The target is a 4'-phosphopantetheinyl transferase superfamily protein from Brevibacterium antiquum. The site is a largely hydrophobic surface made mostly of β-strands, with loops and a few charged residues around its rim.

Target sequence: MLNAADQPILTGAAREPLWSQGFLGSITHSRGWCKVAVAQEGVLDYLGIDVEVAALIPENVARTIHSPDELRNAADQVQLADLTSVVIFSAKESVFKAYFQATTIKLAFSQIHMTLDGDGSFWASLAHSDLPSRFSSIAGAWTISEGYVMTAAFQLKS

Starting minibinder, 63 residues: MVKILKKVKVKEDDKEFTVYFLINDDKDPYIAIKTEDGDIYPFAADGDGSFDEEEVKEVIEKE

Predicted complex (target, then binder):
């Protein structure tokens, strides 16, 4: 079961959470990408990718994705500040996908602290009691273009 | 036809690489990672190896 079960539905109270549906599709996609990245061990150990429609997220849904401090700090880095919440959402999806195949841990949004940089990079720190320390952080990249938010999270081979 | 939307330098420890965000005419998204030694690793956002990796590599190599 997805650890994001408390997230409100973007389009209506009675519908399944958008996070849960995107999360399930992302898990399937991440498994494919994780296998490819592991097979190419010369460069990457882990990879997660996410693409979202560049759309406003209602405030009640956004507060389930990020803290107020997380939003405020990231909004200073996103030129289209109204899209900051969907950027954080996509980046956190990429982080989850990058590590899920290896850890089987269903990270919640609150367990990922996202820091965006205006140059298109990001850094995430992860907190979960069962998470091995080598999975405690991850770097990535984000962009808003052509009506999409696109993100990738990855860890280089040590 | 594939085009580059954005490239982002990402640093991790002492290593640096470039993430490319790309799109084709059908609005299918791609991501590629270029290492410091020039190797390019392309990925499709939603397809298991169903895209033209060489086209993505060629676009990045020609930039």
């Amino acid at each position: 079961m997805l650890n994001a079960a408390d997230q409100p539905i973007l389009t209506g109270a009675a519908r399944e959470p958008l996070w849960s549906q995107g999360f399930l599709g992302s898990i399937t996609h991440s498994r494919g990408w994780c296998k490819v990245a592991v097979a190419q061990e010369g460069v990457l150990d882990y990879l997660g990718i996410d693409v979202e429609v560049a759309a406003l997220i209602p405030e009640n849904v956004a507060r389930t994705i990020h803290s107020p401090d997380e939003l405020r700090n990231a909004a200073d880095q996103v030129q289209l500040a109204d899209l900051t919440s969907v950027v954080i959402f996509s980046a956190k999806e990429s982080v989850f996908k990058a590590y899920f195949q290896a850890t089987t841990i269903k990270l919640a949004f609150s367990q990922i602290h996202m820091t965006l940089d205006g140059d298109g990079s990001f850094w995430a720190s992860l907190a979960h009691s069962d998470l091995p320390s080598r999975f405690s952080s991850i770097a990535g990249a984000w962009t808003i273009s052509e009506g999409y938010v696109m993100t990738a999270a990855f860890q280089l081979k040590s | 036809m594939v085009k580059i939307l954005k490239k982002v330098k990402v640093k991790e420890d002492d290593k640096e690489f470039t993430v490319y965000f790309l799109i084709n005419d059908d609005k299918d998204p791609y991501i590629a990672i270029k290492t410091e030694d020039g190797d390019i690793y392309p990925f499709a956002a939603d397809g298991d190896g169903s895209f033209d990796e060489e086209e993505v590599k060629e676009v990045i190599e020609k930039e």

All structures and binding effects here are computed rather than measured, so they may be mistaken.

The binder lays four strands against the site. Its Phe21 sits among target Ala141, Trp142, Thr143, Met150 and Thr151. To one side, binder Val10, Phe17, Val19 and Ile33 gather around target Phe154; to the other, binder Lys3 and Lys27 form salt bridges with target Glu146. Every mutation is in the binder, and each variant is built on and compared with the best design so far, which I call the reference.

Phe21→Tyr, in strand 2, is predicted to give a much worse binder. The tyrosine hydrogen-bonds to the backbone of target Ala141 and Trp142 but loses target Thr151, and binder Lys3 loses its salt bridge. My inference is that accommodating a hydroxyl here disturbs the neighboring strand by more than the new bonds repay.

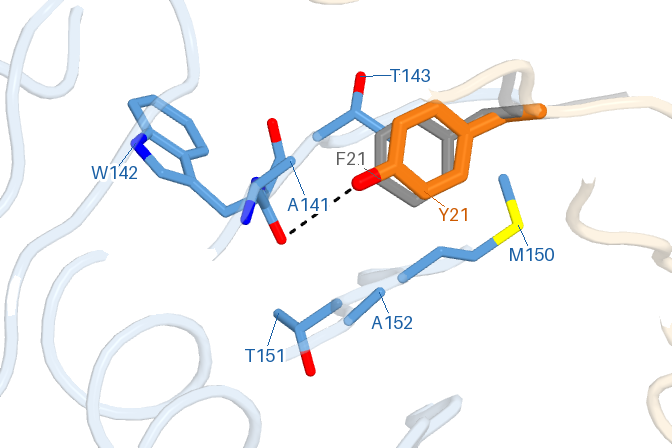
Phe21→Tyr, with the old side chain gray, the new one orange and target residues, including Ala141, Trp142 and Met150, blue. These views use one predicted model apiece and draw its polar contacts as dashes; some don't hold up in repeat predictions, and the text doesn't count them.

If I had to sum up the prediction for Leu5→Ile, Leu22→Tyr and Ala44→Phe in a word, it'd be worse. In strand 1, Leu5 reaches target Ser145, Glu146 and Met150, whereas isoleucine keeps only Ser145. Neither new ring finds much to do: Tyr22 has no lasting contact, and Phe44 just grazes target Val36, Ala37 and Ile49. Any of the three could be responsible.

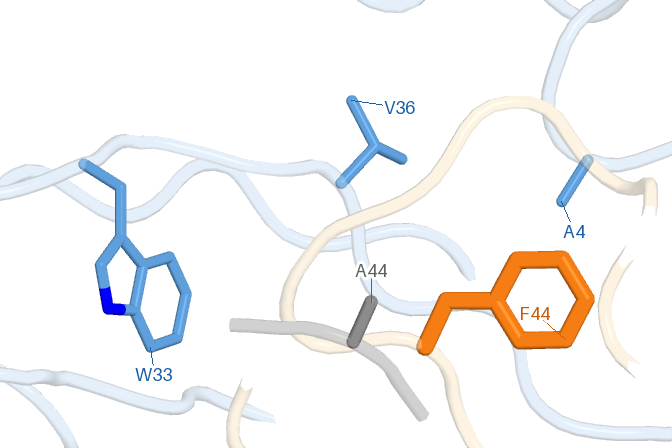
Ala44→Phe with target Ala4, Trp33 and Val36.

Leu5→Phe: a much worse binder, by prediction. The ring still lies against target Ser145 and Met150, but target Glu146 loses both its contact with this position and its salt bridge to binder Lys3. The extra bulk may interfere with that charge pair.

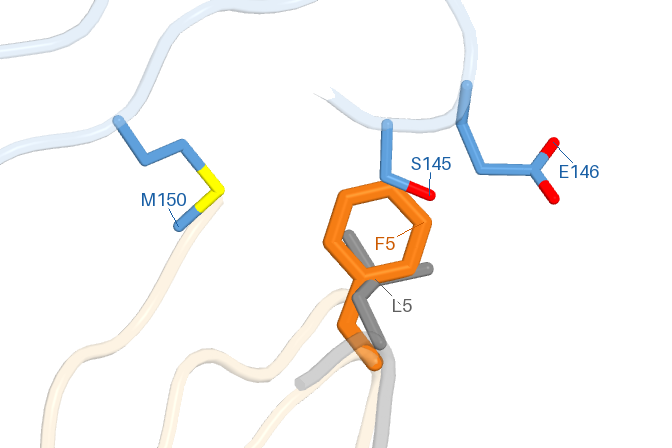
Leu5→Phe beside target Ser145, Glu146 and Met150.

With Leu5→Ile, Phe21→Met, Ala44→Ser and Asp48→Asn, the binder is expected to bind about as tightly as before. Met21 keeps the ring's partners, Ile5 trades target Glu146 for Thr143, and the other two hardly engage. The binder shifts, bringing its Pro29 to target Ile49 while taking its Val19 off target Ala141. Gains and losses may cancel, and the starting design remains the reference.

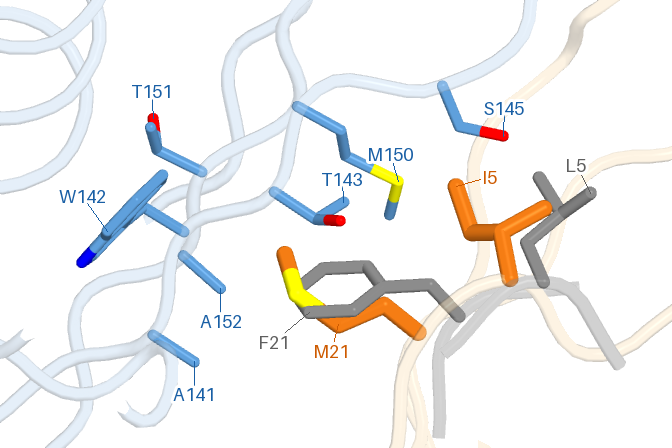
Phe21→Met and Leu5→Ile near target Ala141, Thr143, Ser145 and Met150.

The variant combining Leu5→Phe, Glu12→Thr, Phe17→Leu and Ala44→Ser is modelled as a worse binder. Phenylalanine at position 5 again comes with loss of the binder's Lys3 salt bridge. Thr12 still touches target Leu156 but lacks glutamate's hydrogen bond to its backbone, while Leu17 retains target Phe154 and Leu156. Given its result alone, I suspect Phe5.

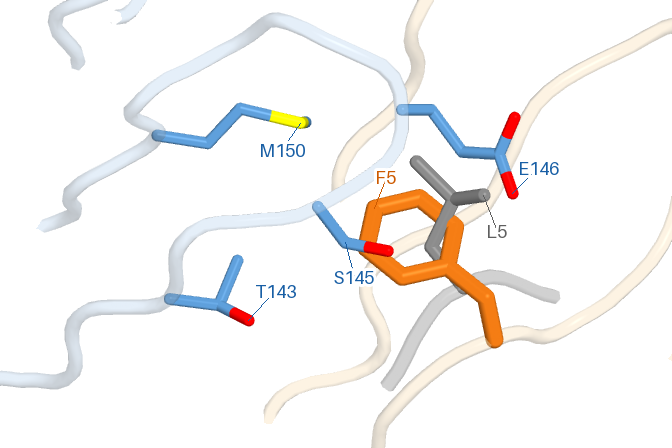
Leu5→Phe with target Thr143, Ser145, Glu146 and Met150.

For Lys3→Arg, the one-word prediction is better. Both side chains form a salt bridge from strand 1 to target Glu146, so there is no new partner to explain the gain. Arginine's broad guanidinium group may simply meet the carboxylate with better geometry. This variant becomes the reference.

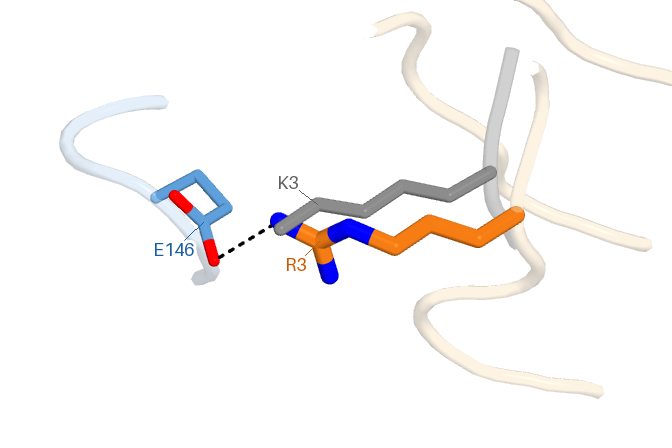
Lys3→Arg next to target Glu146.

Leu5→Ser, Phe21→Met, Asp46→Tyr and Asp48→Glu: a large drop in predicted binding. Serine only brushes target Thr143 and Ser145, where leucine rests against Ser145 and Glu146, and the two loop mutations make glancing contacts. Met21 keeps the usual neighbors, but the binder moves and its Ile33 leaves target Phe154. Trimming two hydrophobic side chains together plausibly leaves the sheet poorly supported.

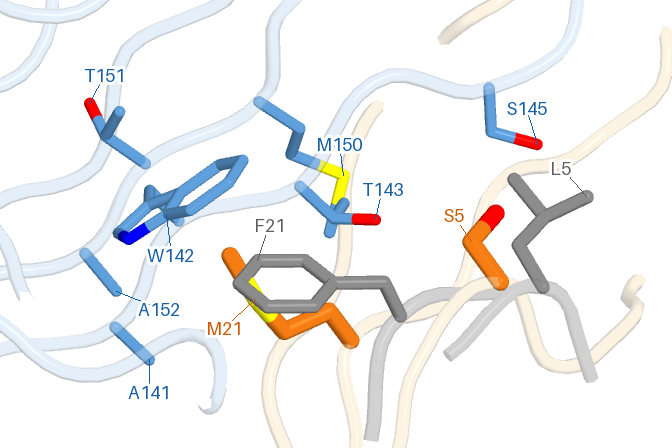
Phe21→Met and Leu5→Ser near target Trp142, Thr143, Ser145 and Met150.

With Glu12→Ala, Lys15→Arg and Ile31→Val, the binder is expected to bind more tightly. The contacts don't show why. Ala12 stays against target Leu156 but gives up a hydrogen bond, Arg15 reproduces lysine's contacts with target Leu156 and the Lys157 backbone, and Val31 in strand 3 keeps target Ile49 while losing Ala152. All three are carried forward, with no way to divide the credit.

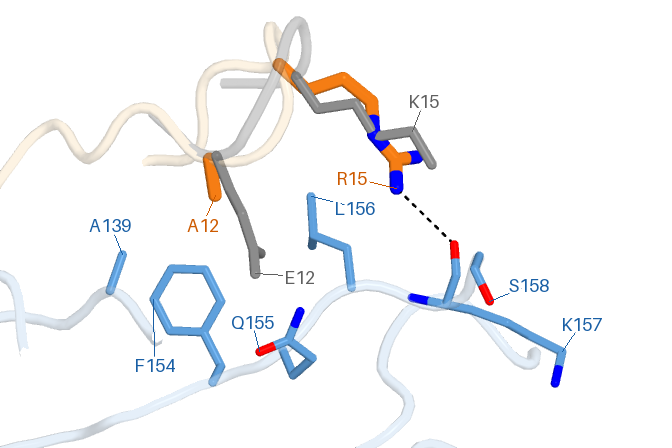
Lys15→Arg and Glu12→Ala around target Phe154, Gln155, Leu156 and Lys157.

Phe17→Met is probably a neutral change, going by the prediction. Methionine covers target Phe154 and Leu156 from strand 2 just as the ring does, suggesting that this spot doesn't need an aromatic group. The reference keeps Phe17.

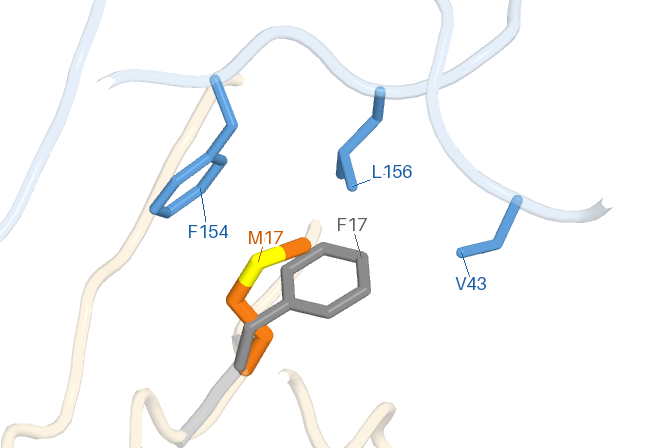
Phe17→Met among target Val43, Phe154 and Leu156.

In a word, the forecast for Phe17→Met together with Ala44→Val, Asp46→Thr and Glu53→Pro is worse. Met17 holds the same partners, Val44 loses a faint touch on target Ile49, and Thr46 gains target Trp33 and Val51. Position 53 doesn't contact the target, but it lies in the binder's helix, where proline could strain the fold. This variant doesn't isolate that effect.

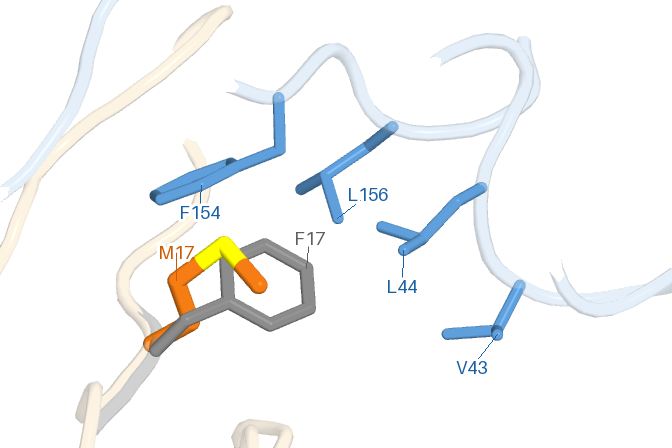
Phe17→Met with target Val43, Leu44, Phe154 and Leu156.

Ala12→Ser, Leu22→Ile and Ile33→Leu: a worse binder in the calculation. Position 12 still meets target Leu156, position 22 still skims target Met150, and position 33 still sits against target Leu44 and Phe154. The contacts leave the decline unexplained, a reminder that conservative swaps aren't necessarily harmless.

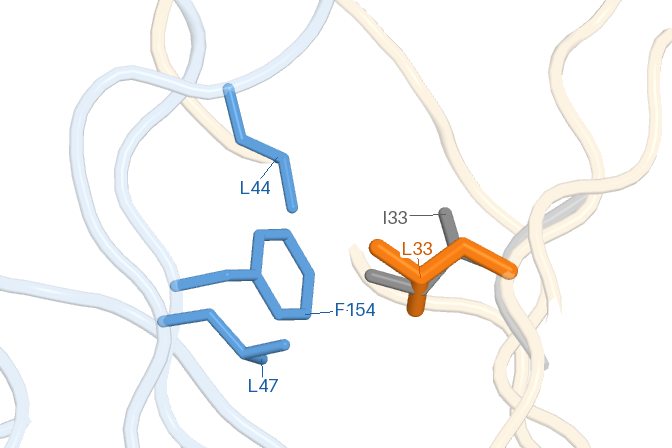
Ile33→Leu beside target Leu44, Leu47 and Phe154.

With Phe21→Met alone, the binder is expected to bind less tightly. Methionine reaches the same target residues, but binder Val19 loses target Ala141, and binder Ile33 exchanges target Phe154 for Val43. I infer that the rigid ring seats the sheet better than a flexible chain does. In the earlier neutral variant containing Met21, the different surrounding residues may offset that cost.

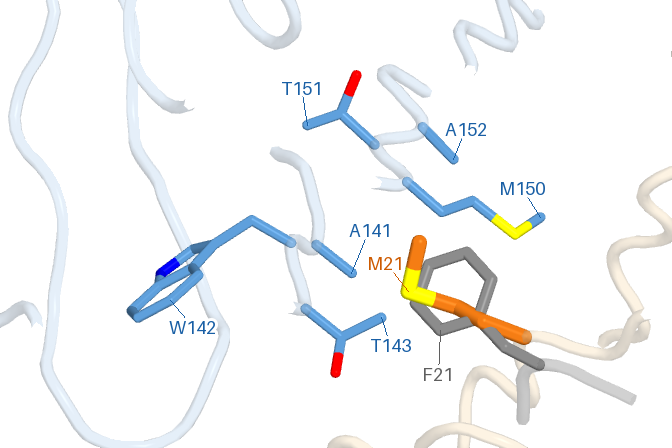
Phe21→Met among target Ala141, Trp142, Thr143 and Met150.

Combining Ala12→Glu, Phe21→Ile, Lys27→Gln and Gly47→Asn gives what is predicted to be a much worse binder. Ile21 misses target Thr151, Gln27 cannot form the salt bridge to target Glu146, and Glu12 only grazes target Gln155 and Leu156. The binder shifts, again parting its Val19 from target Ala141 and its Ile33 from target Phe154. That echo points toward position 21, though the other mutations may contribute.

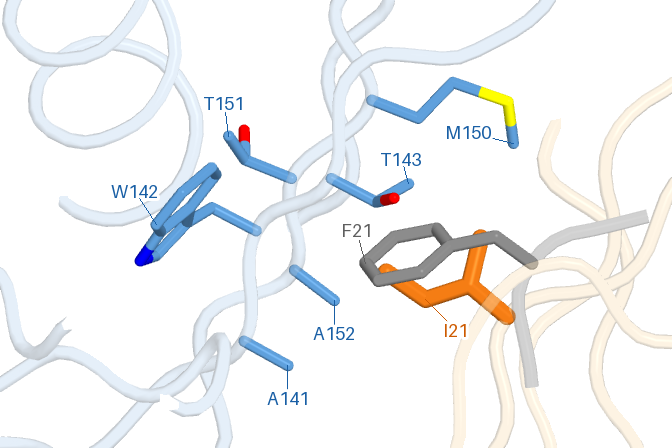
Phe21→Ile with target Ala141, Trp142, Met150 and Thr151.

If I had to sum up Glu16→Ile, Phe17→Met, Lys27→Gly and Thr35→Asp, the computed verdict would be better. Met17 now touches target Val43 as well as Phe154 and Leu156. Nearby, binder Val10 gains target Gly140 and Ala141, and binder Ala12 gains target Phe154. Gly27 gives up the salt bridge to target Glu146, Ile16 has no stable contact, and position 35 remains marginal. Closer seating of strand 1 may explain the gain, but Met17 alone is neutral, so the credit goes to the set. All four enter the reference.

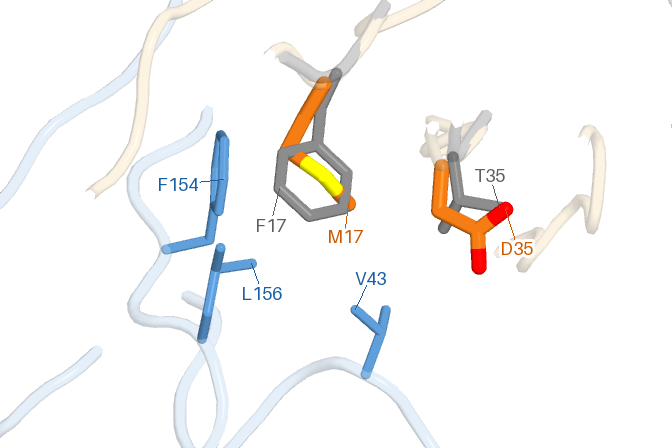
Phe17→Met and Thr35→Asp near target Val43, Phe154 and Leu156.

Pro29→Arg: essentially no change in predicted binding. This strand 3 position keeps target Met150 and swaps target Val51 for Tyr148, while binder Met17 loses target Val43. It looks like an even trade, and proline stays.

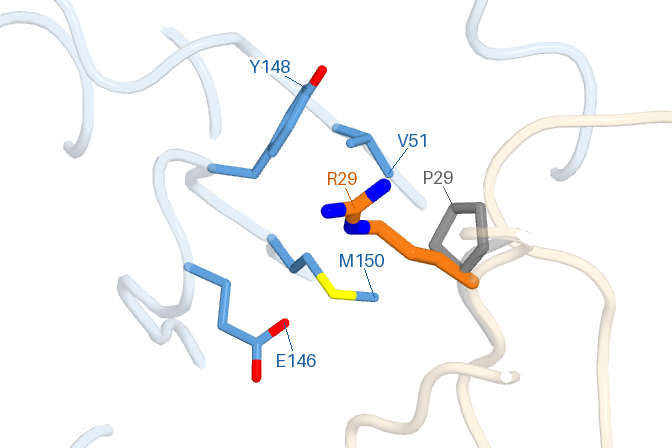
Pro29→Arg with target Val51, Glu146, Tyr148 and Met150.

With Arg15→Glu, Phe21→Met and Ala45→Met, the binder is expected to bind far less tightly. Arg15 leans on target Leu156, whereas glutamate finds no steady partner. Met45 reaches target Gly32 and Ile49, but the binder moves, and its Val10 and Ala12 lose their recently gained contacts. Met21 keeps its neighbors yet is unfavorable alone, and the charge reversal may add to the cost.

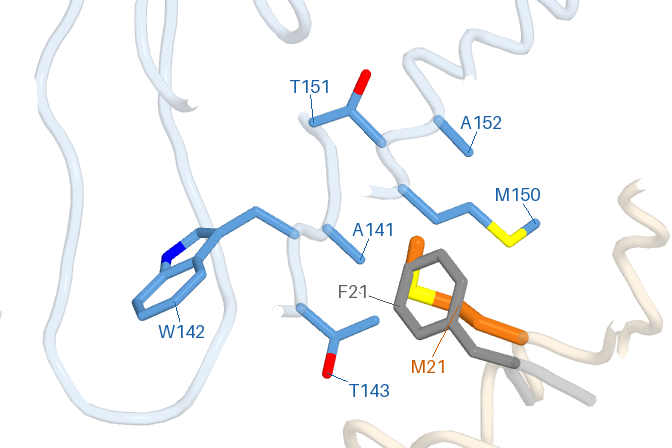
Phe21→Met beside target Ala141, Thr143, Met150 and Ala152.

Ile33→Val, in strand 3, is modelled as a roughly neutral change. The shorter side chain holds target Leu44 but no longer reaches target Phe154. Losing that contact therefore seems insufficient by itself to explain the earlier declines in which it appears. The reference retains isoleucine.

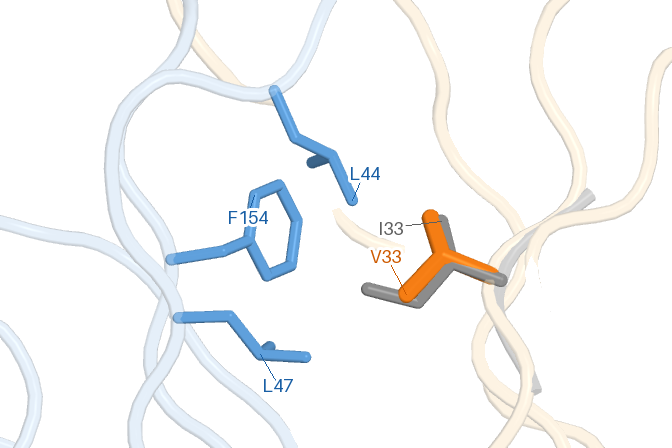
Ile33→Val near target Leu44, Leu47 and Phe154.

My one word for the predicted effect of Val19→Pro is worse. Proline still touches target Ala141 and Phe154, but binder Val10, Ala12 and Met17 lose target Ala141, Phe154 and Val43, respectively. Proline has no backbone NH for pairing strands, so it plausibly distorts strand 2 and its neighbor.

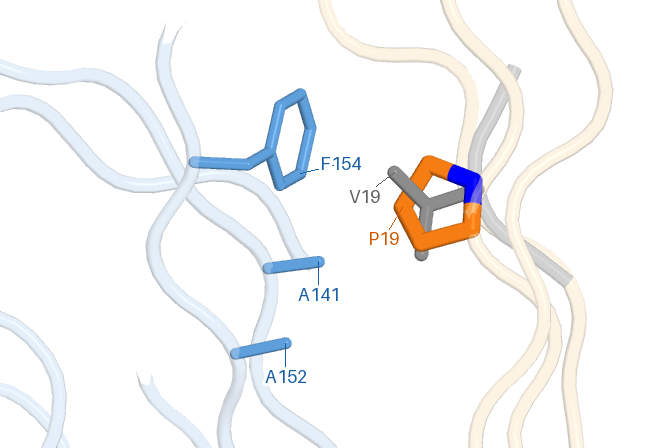
Val19→Pro with target Ala141, Ala152 and Phe154.

Leu22→Arg: a far worse binder, as computed. Leucine only skims target Met150 and arginine has no lasting contact, so direct interactions explain little. Elsewhere, binder Val8 loses target Ser121 and binder Ile33 loses target Leu44. A charge at this strand 2 position may upset the binder's own packing.

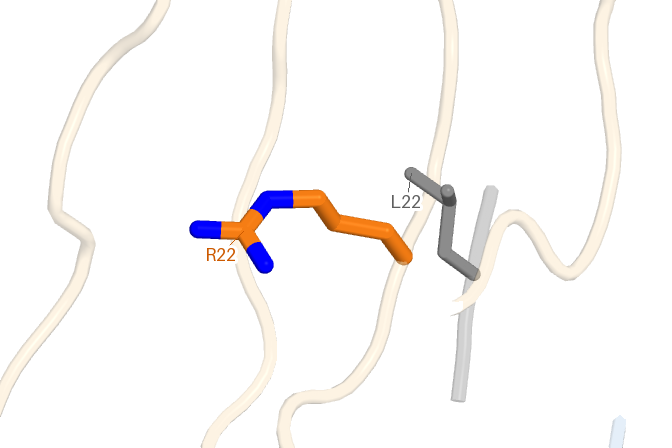
Leu22→Arg, with no target residue close enough to be drawn.

The best design overall carries Lys3→Arg, Glu12→Ala, Lys15→Arg, Glu16→Ile, Phe17→Met, Lys27→Gly, Ile31→Val and Thr35→Asp. It is predicted to be a far better binder than the starting design, and its interface is modelled with confidence.

Final sequence: MVRILKKVKVKADDRIMTVYFLINDDGDPYVAIKDEDGDIYPFAADGDGSFDEEEVKEVIEKE

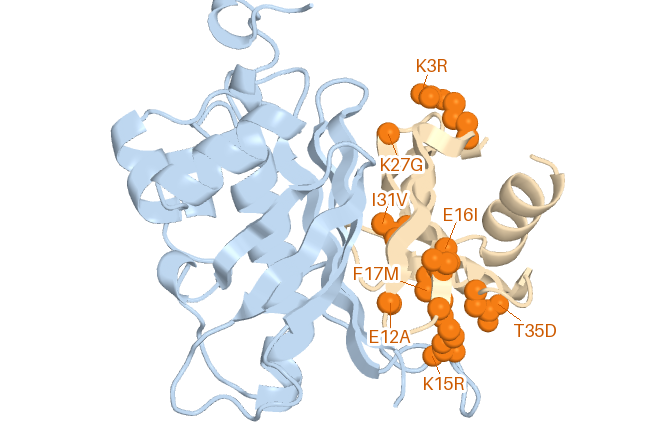
The final complex, with the target pale blue, the binder pale orange and side chains that differ from the start shown as orange spheres.

For this target, the predictions favor a hydrophobic sheet face with phenylalanine at binder position 21, set against target Ala141 to Thr143, Met150 and Thr151. Around target Phe154 and Leu156, they favor a nonpolar cluster of binder Val10, Ala12, Met17, Val19 and Ile33, flanked by Arg15. There is some latitude here, since phenylalanine and methionine are comparable at position 17, as are isoleucine and valine at 33. Binder Val31, Tyr41 and Phe43 extend the face over target Ile49, Val43 and Leu47, respectively, and binder position 29 accepts proline or arginine. At target Glu146, the preference is for binder Arg3 with Leu5 alongside, while the salt bridge from binder position 27 appears dispensable, at least in combination with other mutations.

The predictions argue against tyrosine or a nonaromatic replacement at binder position 21, phenylalanine at 5, proline at 19 and arginine at 22. Serine at 5 and glutamate at 15 are also suspect, though seen only alongside other mutations. Several unfavorable mutations keep their own contacts while neighbors lose theirs, so the favored side chains appear to be those that let the whole sheet stay seated.